The binder covered an exposed β-strand and the neighbouring helix on its target, a sequence from linear gramicidin synthase subunit D. All structures and changes in binding described here came from computation, not measurement.

Target sequence: MLFITGVTGFLGGAVLEKILTSNSSVKLLLLARASDPQQGLERVRDNMRKFKVSEETLAALSEENILIGDLSQPEGFLNDPRLEQVTHVLNCAAVASFGNNPLIWKVNVEGTLALARRMNQVAGLQRFLHVGTAMSCTPEQDSLVAEKRGVQRKRRASGGIYVFEIHH

Starting minibinder, 86 residues: KKAGFDYILIMQDEEDGKPIILIFNTDQILAFLNAKNDEELEKVKEKYAKEFKEETGVELDLPLAKKIKKFFEENKELREIFEEFR

Predicted structure:
Amino acid sequence: MLFITGVTGFLGGAVLEKILTSNSSVKLLLLARASDPQQGLERVRDNMRKFKVSEETLAALSEENILIGDLSQPEGFLNDPRLEQVTHVLNCAAVASFGNNPLIWKVNVEGTLALARRMNQVAGLQRFLHVGTAMSCTPEQDSLVAEKRGVQRKRRASGGIYVFEIHH
Amino acid sequence: KKAGFDYILIMQDEEDGKPIILIFNTDQILAFLNAKNDEELEKVKEKYAKEFKEETGVELDLPLAKKIKKFFEENKELREIFEEFR
């Protein structure tokens, strides 16, 4: 099962769009801030509609795919028993705070550490992928990356490098 | 048992301004960090250059390798997260 954070943001949304429109049969667990799983599902679907994902494709998601939580308050979701079935983590939540706010950045790192520690206890965990930000990115360049045509490739690789294709 | 850790670095291409997205495993991060001088960093560059070119379309030259090493050295938060998977 693939656990993805930041799916209501731009980069995490772009990744999820790519997964949903591929022929992948990967089982998904999606971290969402919401009051209940139904609201979480609609927040994810609303973000996917911004990427022009069809309603037929969105019907593949259900409340079972939703984990309610916030990376800034990791204690709220780290005890969910579905995490024991996770083999791969894709942490996009740090990229959702891609701006210059040091406090938001610090909170996301502390939350990422808590997530990393918890997931390292999961017997079936194979990969933890953390999306970071380059210091050279600016608001204009962040808009360019996040803006329109983020095409992202995710691969598990031993010694490899994955490439995101960005279309202008 | 230990899970693999990958770090995804977003950089700007200095020539055309396009974003470059790089994914590093723990062995690659350590290789950049442990290179003591330009000669050792040249060996790290040579080890990964083919894969880097094939995956990114960008040449991994010595100036870029220095930027990557400097980024890993300066990113204290990455070091904390990285240690969870050692």

The binder's first strand paired with the target from Gln126 to Gly132 through backbone hydrogen bonds, while its fourth helix lay along the target helix from Val109 to Asn120. Every replacement below was made in the binder, beginning with the starting design as the running best.

## Trial 1

Under Ala3 to Leu and Pro19 to His, the predicted interface became far weaker. Ala3, in the opening loop, had rested against target Leu125 and Gln126, while Pro19 in the second strand had no lasting contact. The variant could not be placed reliably, so its contacts offered no explanation.

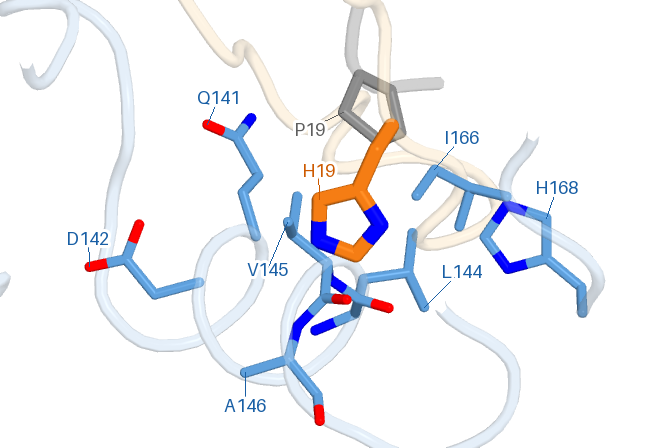
Pro19 to His, overlaid on the earlier pose near target Gln141, Asp142 and Leu144, with the old side chain gray, the new one orange and target residues blue. Here and below, any dashes link polar atoms that lie close in one sampled model; the description keeps to bonds found in a majority of the models.

## Trial 2

What Lys1 to Arg, Phe5 to Leu and Phe71 to Tyr did to predicted binding was weaken it. On the first strand, Phe5 had touched target Phe128 and His130, but leucine reached only Phe128, so losing the broad aromatic face may have mattered. In the third helix, position 71 moved from target Met135 to Ala134 as the binder shifted. Position 1 stayed out of contact.

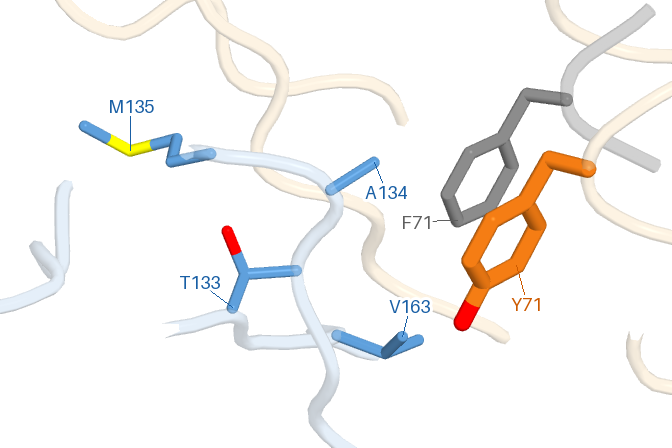
Phe71 to Tyr beside target Thr133, Ala134 and Met135.

## Trial 3

Introducing Asp6 to Phe, Asn25 to Ile and Phe85 to Met sharply lowered the predicted affinity. Asp6, on the first strand, had formed a salt bridge with target Arg127, and Phe85, in the fourth helix, had nestled against target Ala116, Asn120 and Phe128. Loop residue Asn25 had only grazed the target. No dependable binding mode emerged, and the three effects could not be separated.

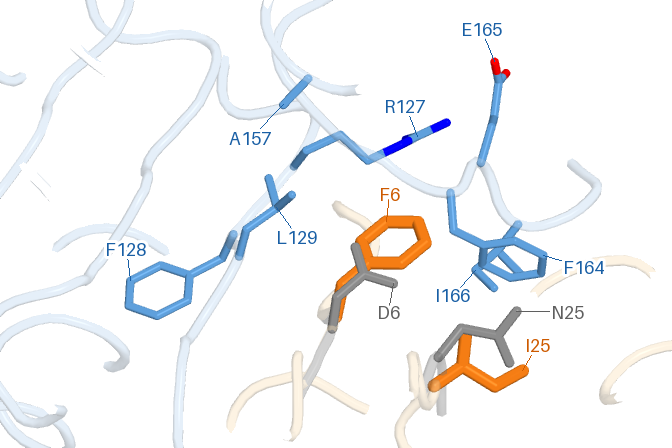
Asp6 to Phe and Asn25 to Ile with target Arg127, Leu129 and Phe164.

## Trial 4

With Gly4 to Glu, Thr56 to Ser and Ile81 to Leu, the modelled interface became stronger. Glu4 kept the first strand's backbone hydrogen bonds to target Gln126 and Phe128 and added a salt bridge to Arg127, a plausible benefit that glycine could not supply. In the fourth helix, Leu81 held on to target Thr112 and His130 but let go of Leu113 as the binder shifted. Position 56, in the second helix, remained off the interface. All three replacements entered the running best.

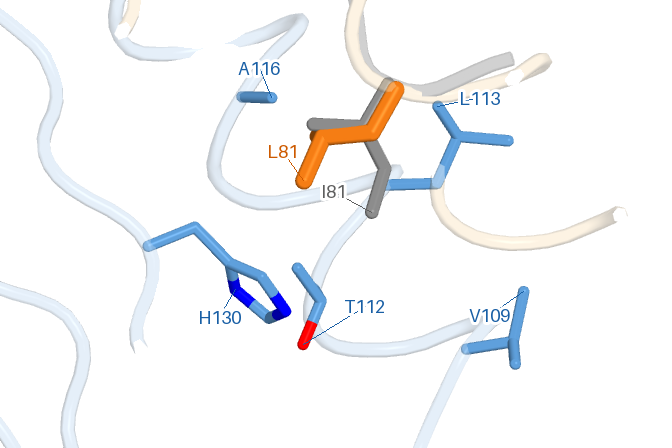
Ile81 to Leu among target Thr112, Leu113 and His130.

## Trial 5

The computed effect of Ala3 to Leu, Glu77 to Trp and Leu81 to Thr was to weaken binding greatly. Glu77, in the fourth helix, had touched target Val107 and Val109 and hydrogen-bonded to His130. Bulky tryptophan may have fitted poorly there, or threonine may have underfilled the space left by Leu81, but the variant's placement was too uncertain to tell.

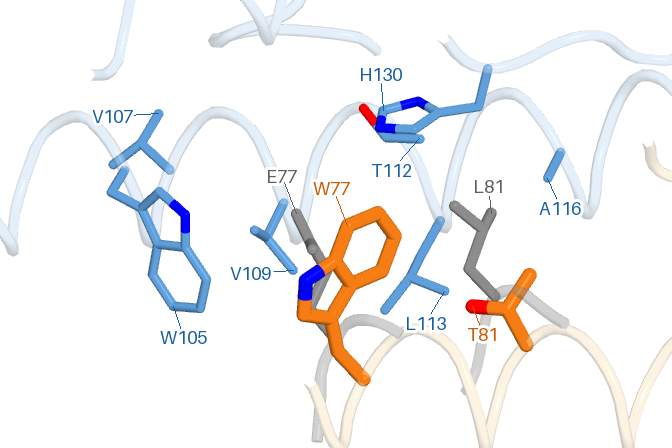
Glu77 to Trp and Leu81 to Thr near target Val109, Thr112 and His130.

## Trial 6

Putting Tyr7 to Val and Glu84 to Lys into the binder cut its expected affinity steeply, leaving no credible arrangement of the complex. Tyr7, on the first strand, had lain over target His130 and Gly132, a span that valine probably could not cover. Glu84, in the fourth helix, had formed a salt bridge with target Arg117, so lysine may have turned attraction into repulsion.

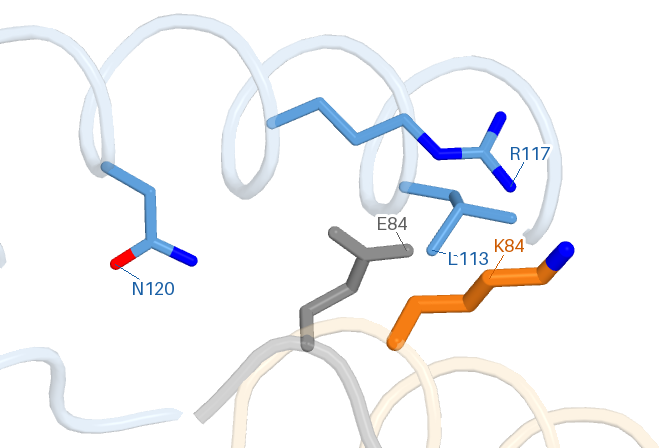
Glu84 to Lys, overlaid on the earlier pose by target Leu113, Arg117 and Asn120.

## Trial 7

Under Ala3 to Ser and Gln12 to Met, the predicted interface became weaker. Ser3 touched target Leu125 and Gln126 just as alanine had. On the first strand, Gln12 had no stable partner in the running best, and methionine merely brushed target Ala134 and Ser136. The binder moved, but these contacts did not explain the loss.

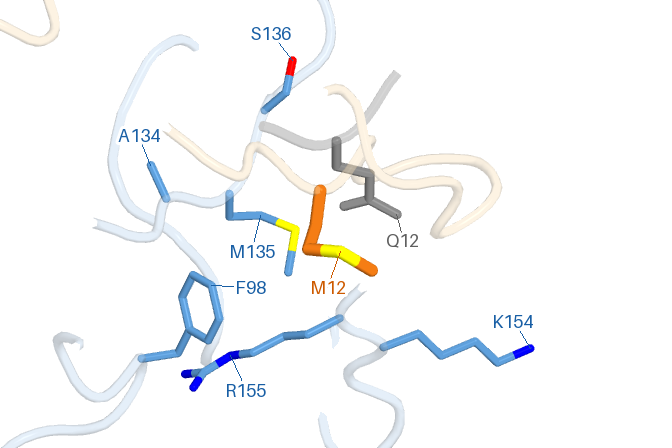
Gln12 to Met near target Ala134, Met135 and Ser136, with the old binder overlaid on the new pose.

## Trial 8

What Lys18 to Asp, Pro19 to Asp and Phe85 to Leu did to modelled binding was weaken it severely. In the second strand, Asp18 removed a positive charge near target Arg149, and Asp19 gained contacts with target Arg149 and Arg153. However, Leu85 lost target Ala116 and Phe128, keeping only Asn120, and binder Phe5 and Leu81 both came away from target His130. The ring at position 85 may therefore have helped seat the whole hydrophobic cluster.

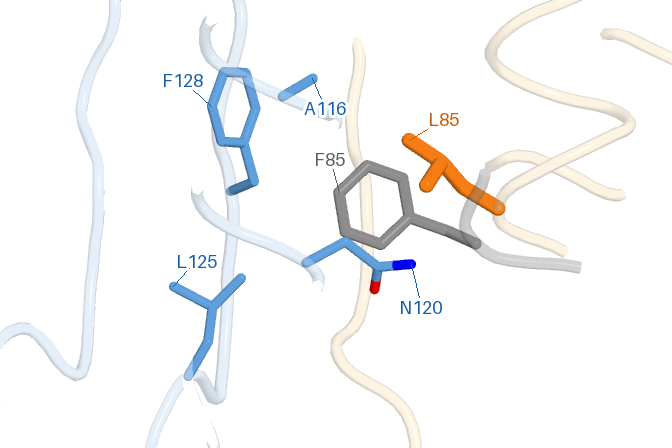
Phe85 to Leu among target Ala116, Asn120 and Phe128.

## Trial 9

Introducing Phe71 to Tyr and Leu81 to Glu greatly lowered the computed affinity. Phe71 had touched target Ala134, and Leu81 had sat against target Thr112 and His130. Burying a carboxylate in place of leucine is usually costly, which made Glu81 the likelier cause, although there was no trustworthy complex to confirm it.

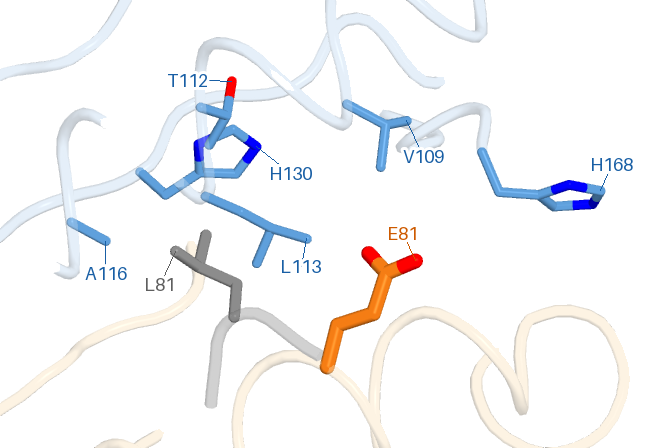
Leu81 to Glu near target Thr112, Leu113 and His130.

## Trial 10

With Ile10 to Thr, Gln12 to Met and Leu81 to Phe, the modelled interface became much weaker. On the first strand, where Ile10 had made only glancing contacts, Thr10 gained a backbone hydrogen bond to target Met135, which Met12 also skimmed. Phe81 left target Thr112 and His130 for Leu113, Ala116 and Phe128. Binder Phe85 lost target Phe128 and binder Phe5 lost target His130, suggesting that the extra ring crowded its neighbours.

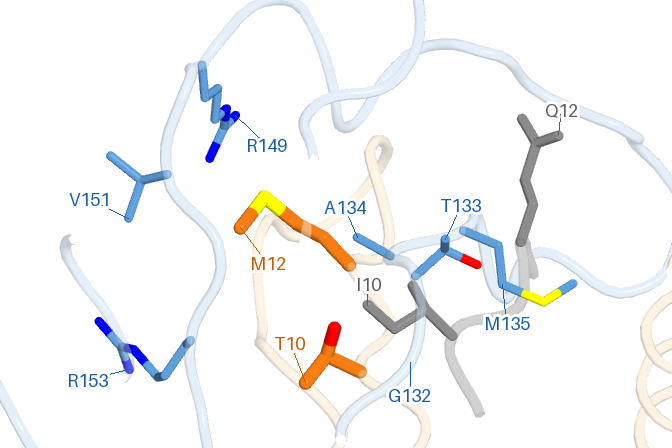
Ile10 to Thr and Gln12 to Met along target Gly132, Thr133, Ala134 and Met135.

## Trial 11

The predicted effect of Gln12 to Pro and Glu84 to Ile was to strengthen binding. Pro12 settled against target Met135, where glutamine had held no contact. Ile84 gave up the salt bridge to target Arg117 but lay against Ala116, Arg117 and Asn120, keeping the backbone hydrogen bond to the last. Binder Glu80 took over the salt bridge, so the helix apparently gained nonpolar contact while still pairing the charge. Both replacements joined the running best, their separate shares unknown.

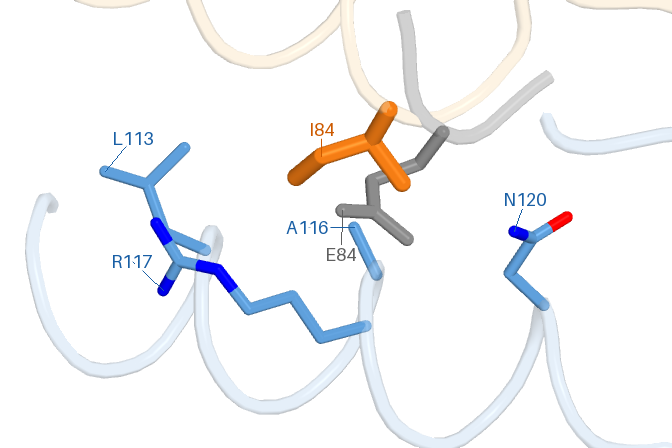
Glu84 to Ile beside target Ala116, Arg117 and Asn120.

## Trial 12

Bringing Asp6 to Leu, Ile21 to Ala and Phe71 to Tyr into the binder raised its predicted affinity. Leu6 lost the salt bridge to target Arg127 but kept the strand pairing and the contact with target Leu129, a nonpolar neighbour that may suit it better. As the binder shifted, Ala21 in the second strand met target Tyr162, which isoleucine had not, and Tyr71 reached target Thr133 as well as Ala134. Binder Glu77 lost its hydrogen bond to target His130. The three were carried forward together as the running best.

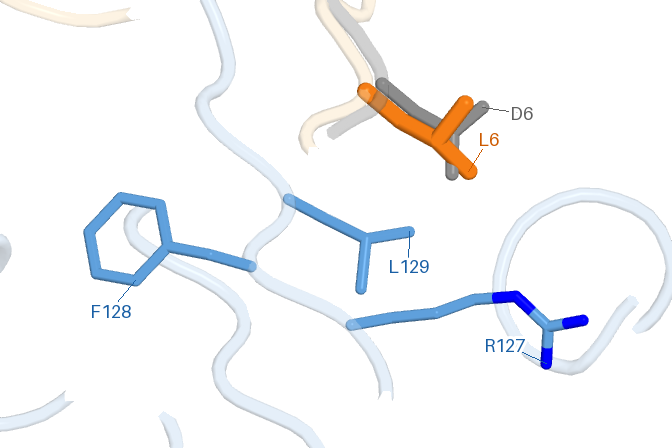
Asp6 to Leu beside target Arg127, Phe128 and Leu129.

## Trial 13

Under Glu4 to Lys, Leu6 to Ile and Glu77 to Leu, the computed interface became neither clearly stronger nor weaker. Lys4 put a like charge beside target Arg127 in place of a salt bridge, and binder Glu80 lost its bridge to target Arg117. Ile6 preserved leucine's contacts. Leu77 kept target Val109 and traded Trp105 for Thr112 and Leu113, perhaps offsetting the electrostatic losses. The running best stayed unchanged.

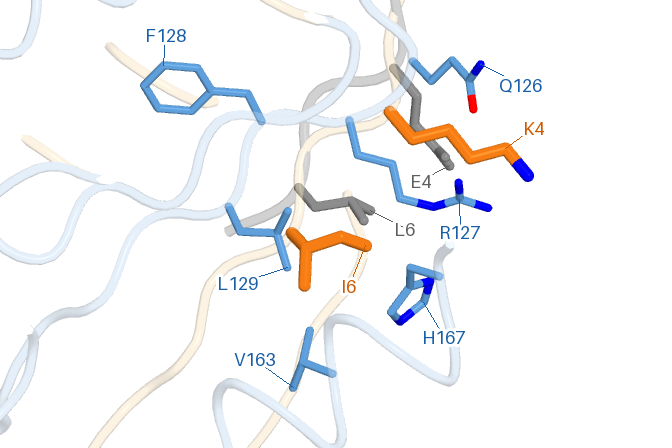
Leu6 to Ile and Glu4 to Lys along target Gln126, Arg127 and Leu129.

## Trial 14

What Ala3 to Pro and Glu15 to Lys did to predicted binding was leave it about as it was. Proline kept alanine's contacts with target Leu125 and Gln126, and loop position 15 engaged the target with neither charge. Binder Leu78 gained target Val109 while binder Leu81 lost target Leu113, possibly an even exchange. Neither replacement was kept.

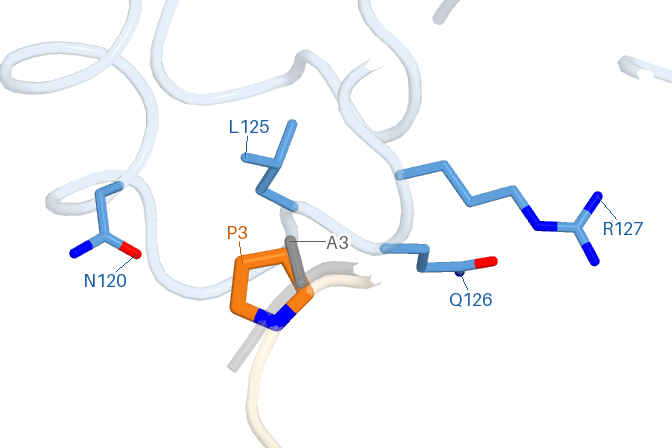
Ala3 to Pro beside target Leu125 and Gln126.

## Trial 15

Introducing Phe5 to Val, Tyr71 to Leu and Leu81 to Pro lowered the expected affinity by a wide margin. Val5 lost target His130 and hardly reached Phe128, Leu71 lost target Thr133, and Pro81 kept target Leu113 but neither Thr112 nor His130. The smaller side chains probably left gaps, and proline, which lacks a backbone amide hydrogen, may also have distorted the fourth helix.

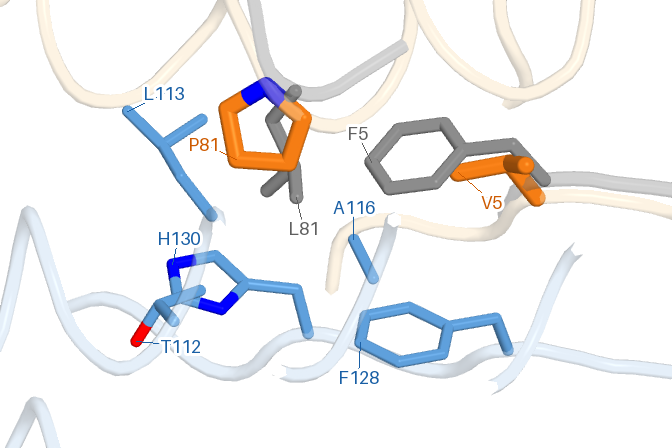
Leu81 to Pro and Phe5 to Val near target Leu113, Phe128 and His130.

## Trial 16

With Ala3 to Pro and Glu55 to Lys, the modelled interface stayed about as strong. Pro3 again rested on target Leu125 and Gln126. Glu55, in the second helix, had sat near the like charge of target Glu165, but lysine found no lasting partner, which suggested that the repulsion mattered little. The running best was retained.

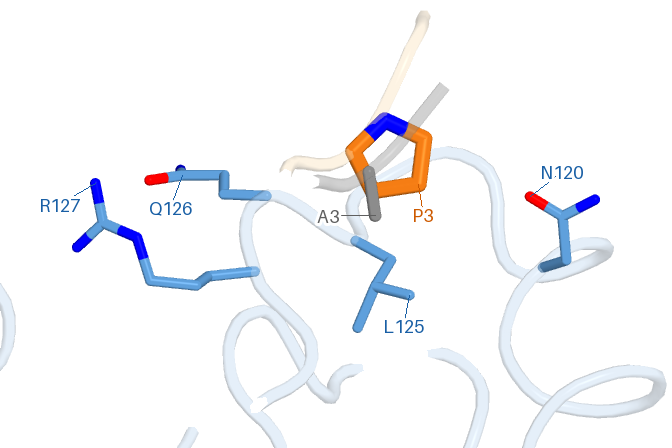
Ala3 to Pro near target Leu125 and Gln126, with the old binder overlaid on the new pose.

## The overall best

The design from trial 12 finished on top: KKAEFLYILIMPDEEDGKPIALIFNTDQILAFLNAKNDEELEKVKEKYAKEFKEESGVELDLPLAKKIKKYFEENKELRELFEIFR

It carried Gly4 to Glu, Asp6 to Leu, Gln12 to Pro, Ile21 to Ala, Thr56 to Ser, Phe71 to Tyr, Ile81 to Leu and Glu84 to Ile. Its interface was modelled with confidence, and its predicted binding was far better than that of the starting design.

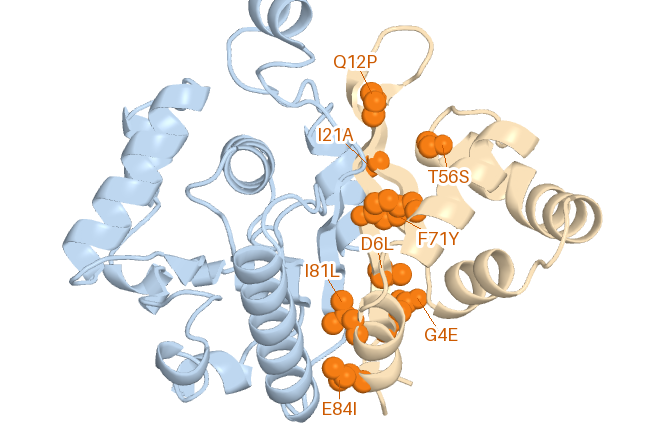
The whole final complex, with the target pale blue, the binder pale orange and side chains that differ from the start as orange spheres.

Because no replacement was tested alone, the preferences at each position remained inferences. The predictions favored a binder strand, positions 4 to 10, paired with the target from Gln126 to Ala134, carrying aromatic rings at 5 and 7 against target His130 and leucine or isoleucine at 6 against target Leu129. Glutamate at 4 suited target Arg127, though it was not indispensable. Around that strand, they favored binder alanine or proline at 3, proline at 12 and alanine at 21, while tyrosine at 71 appeared in both gains and losses.

On the binder's fourth helix, the predictions favored leucine at 81, isoleucine at 84 and phenylalanine at 85, covering the patch between the target's helix and strand, with Glu80 pairing with target Arg117. The things to avoid were losing the rings at 5, 7 or 85, placing lysine at 84, and above all putting a polar, charged, aromatic or helix-breaking residue at 81.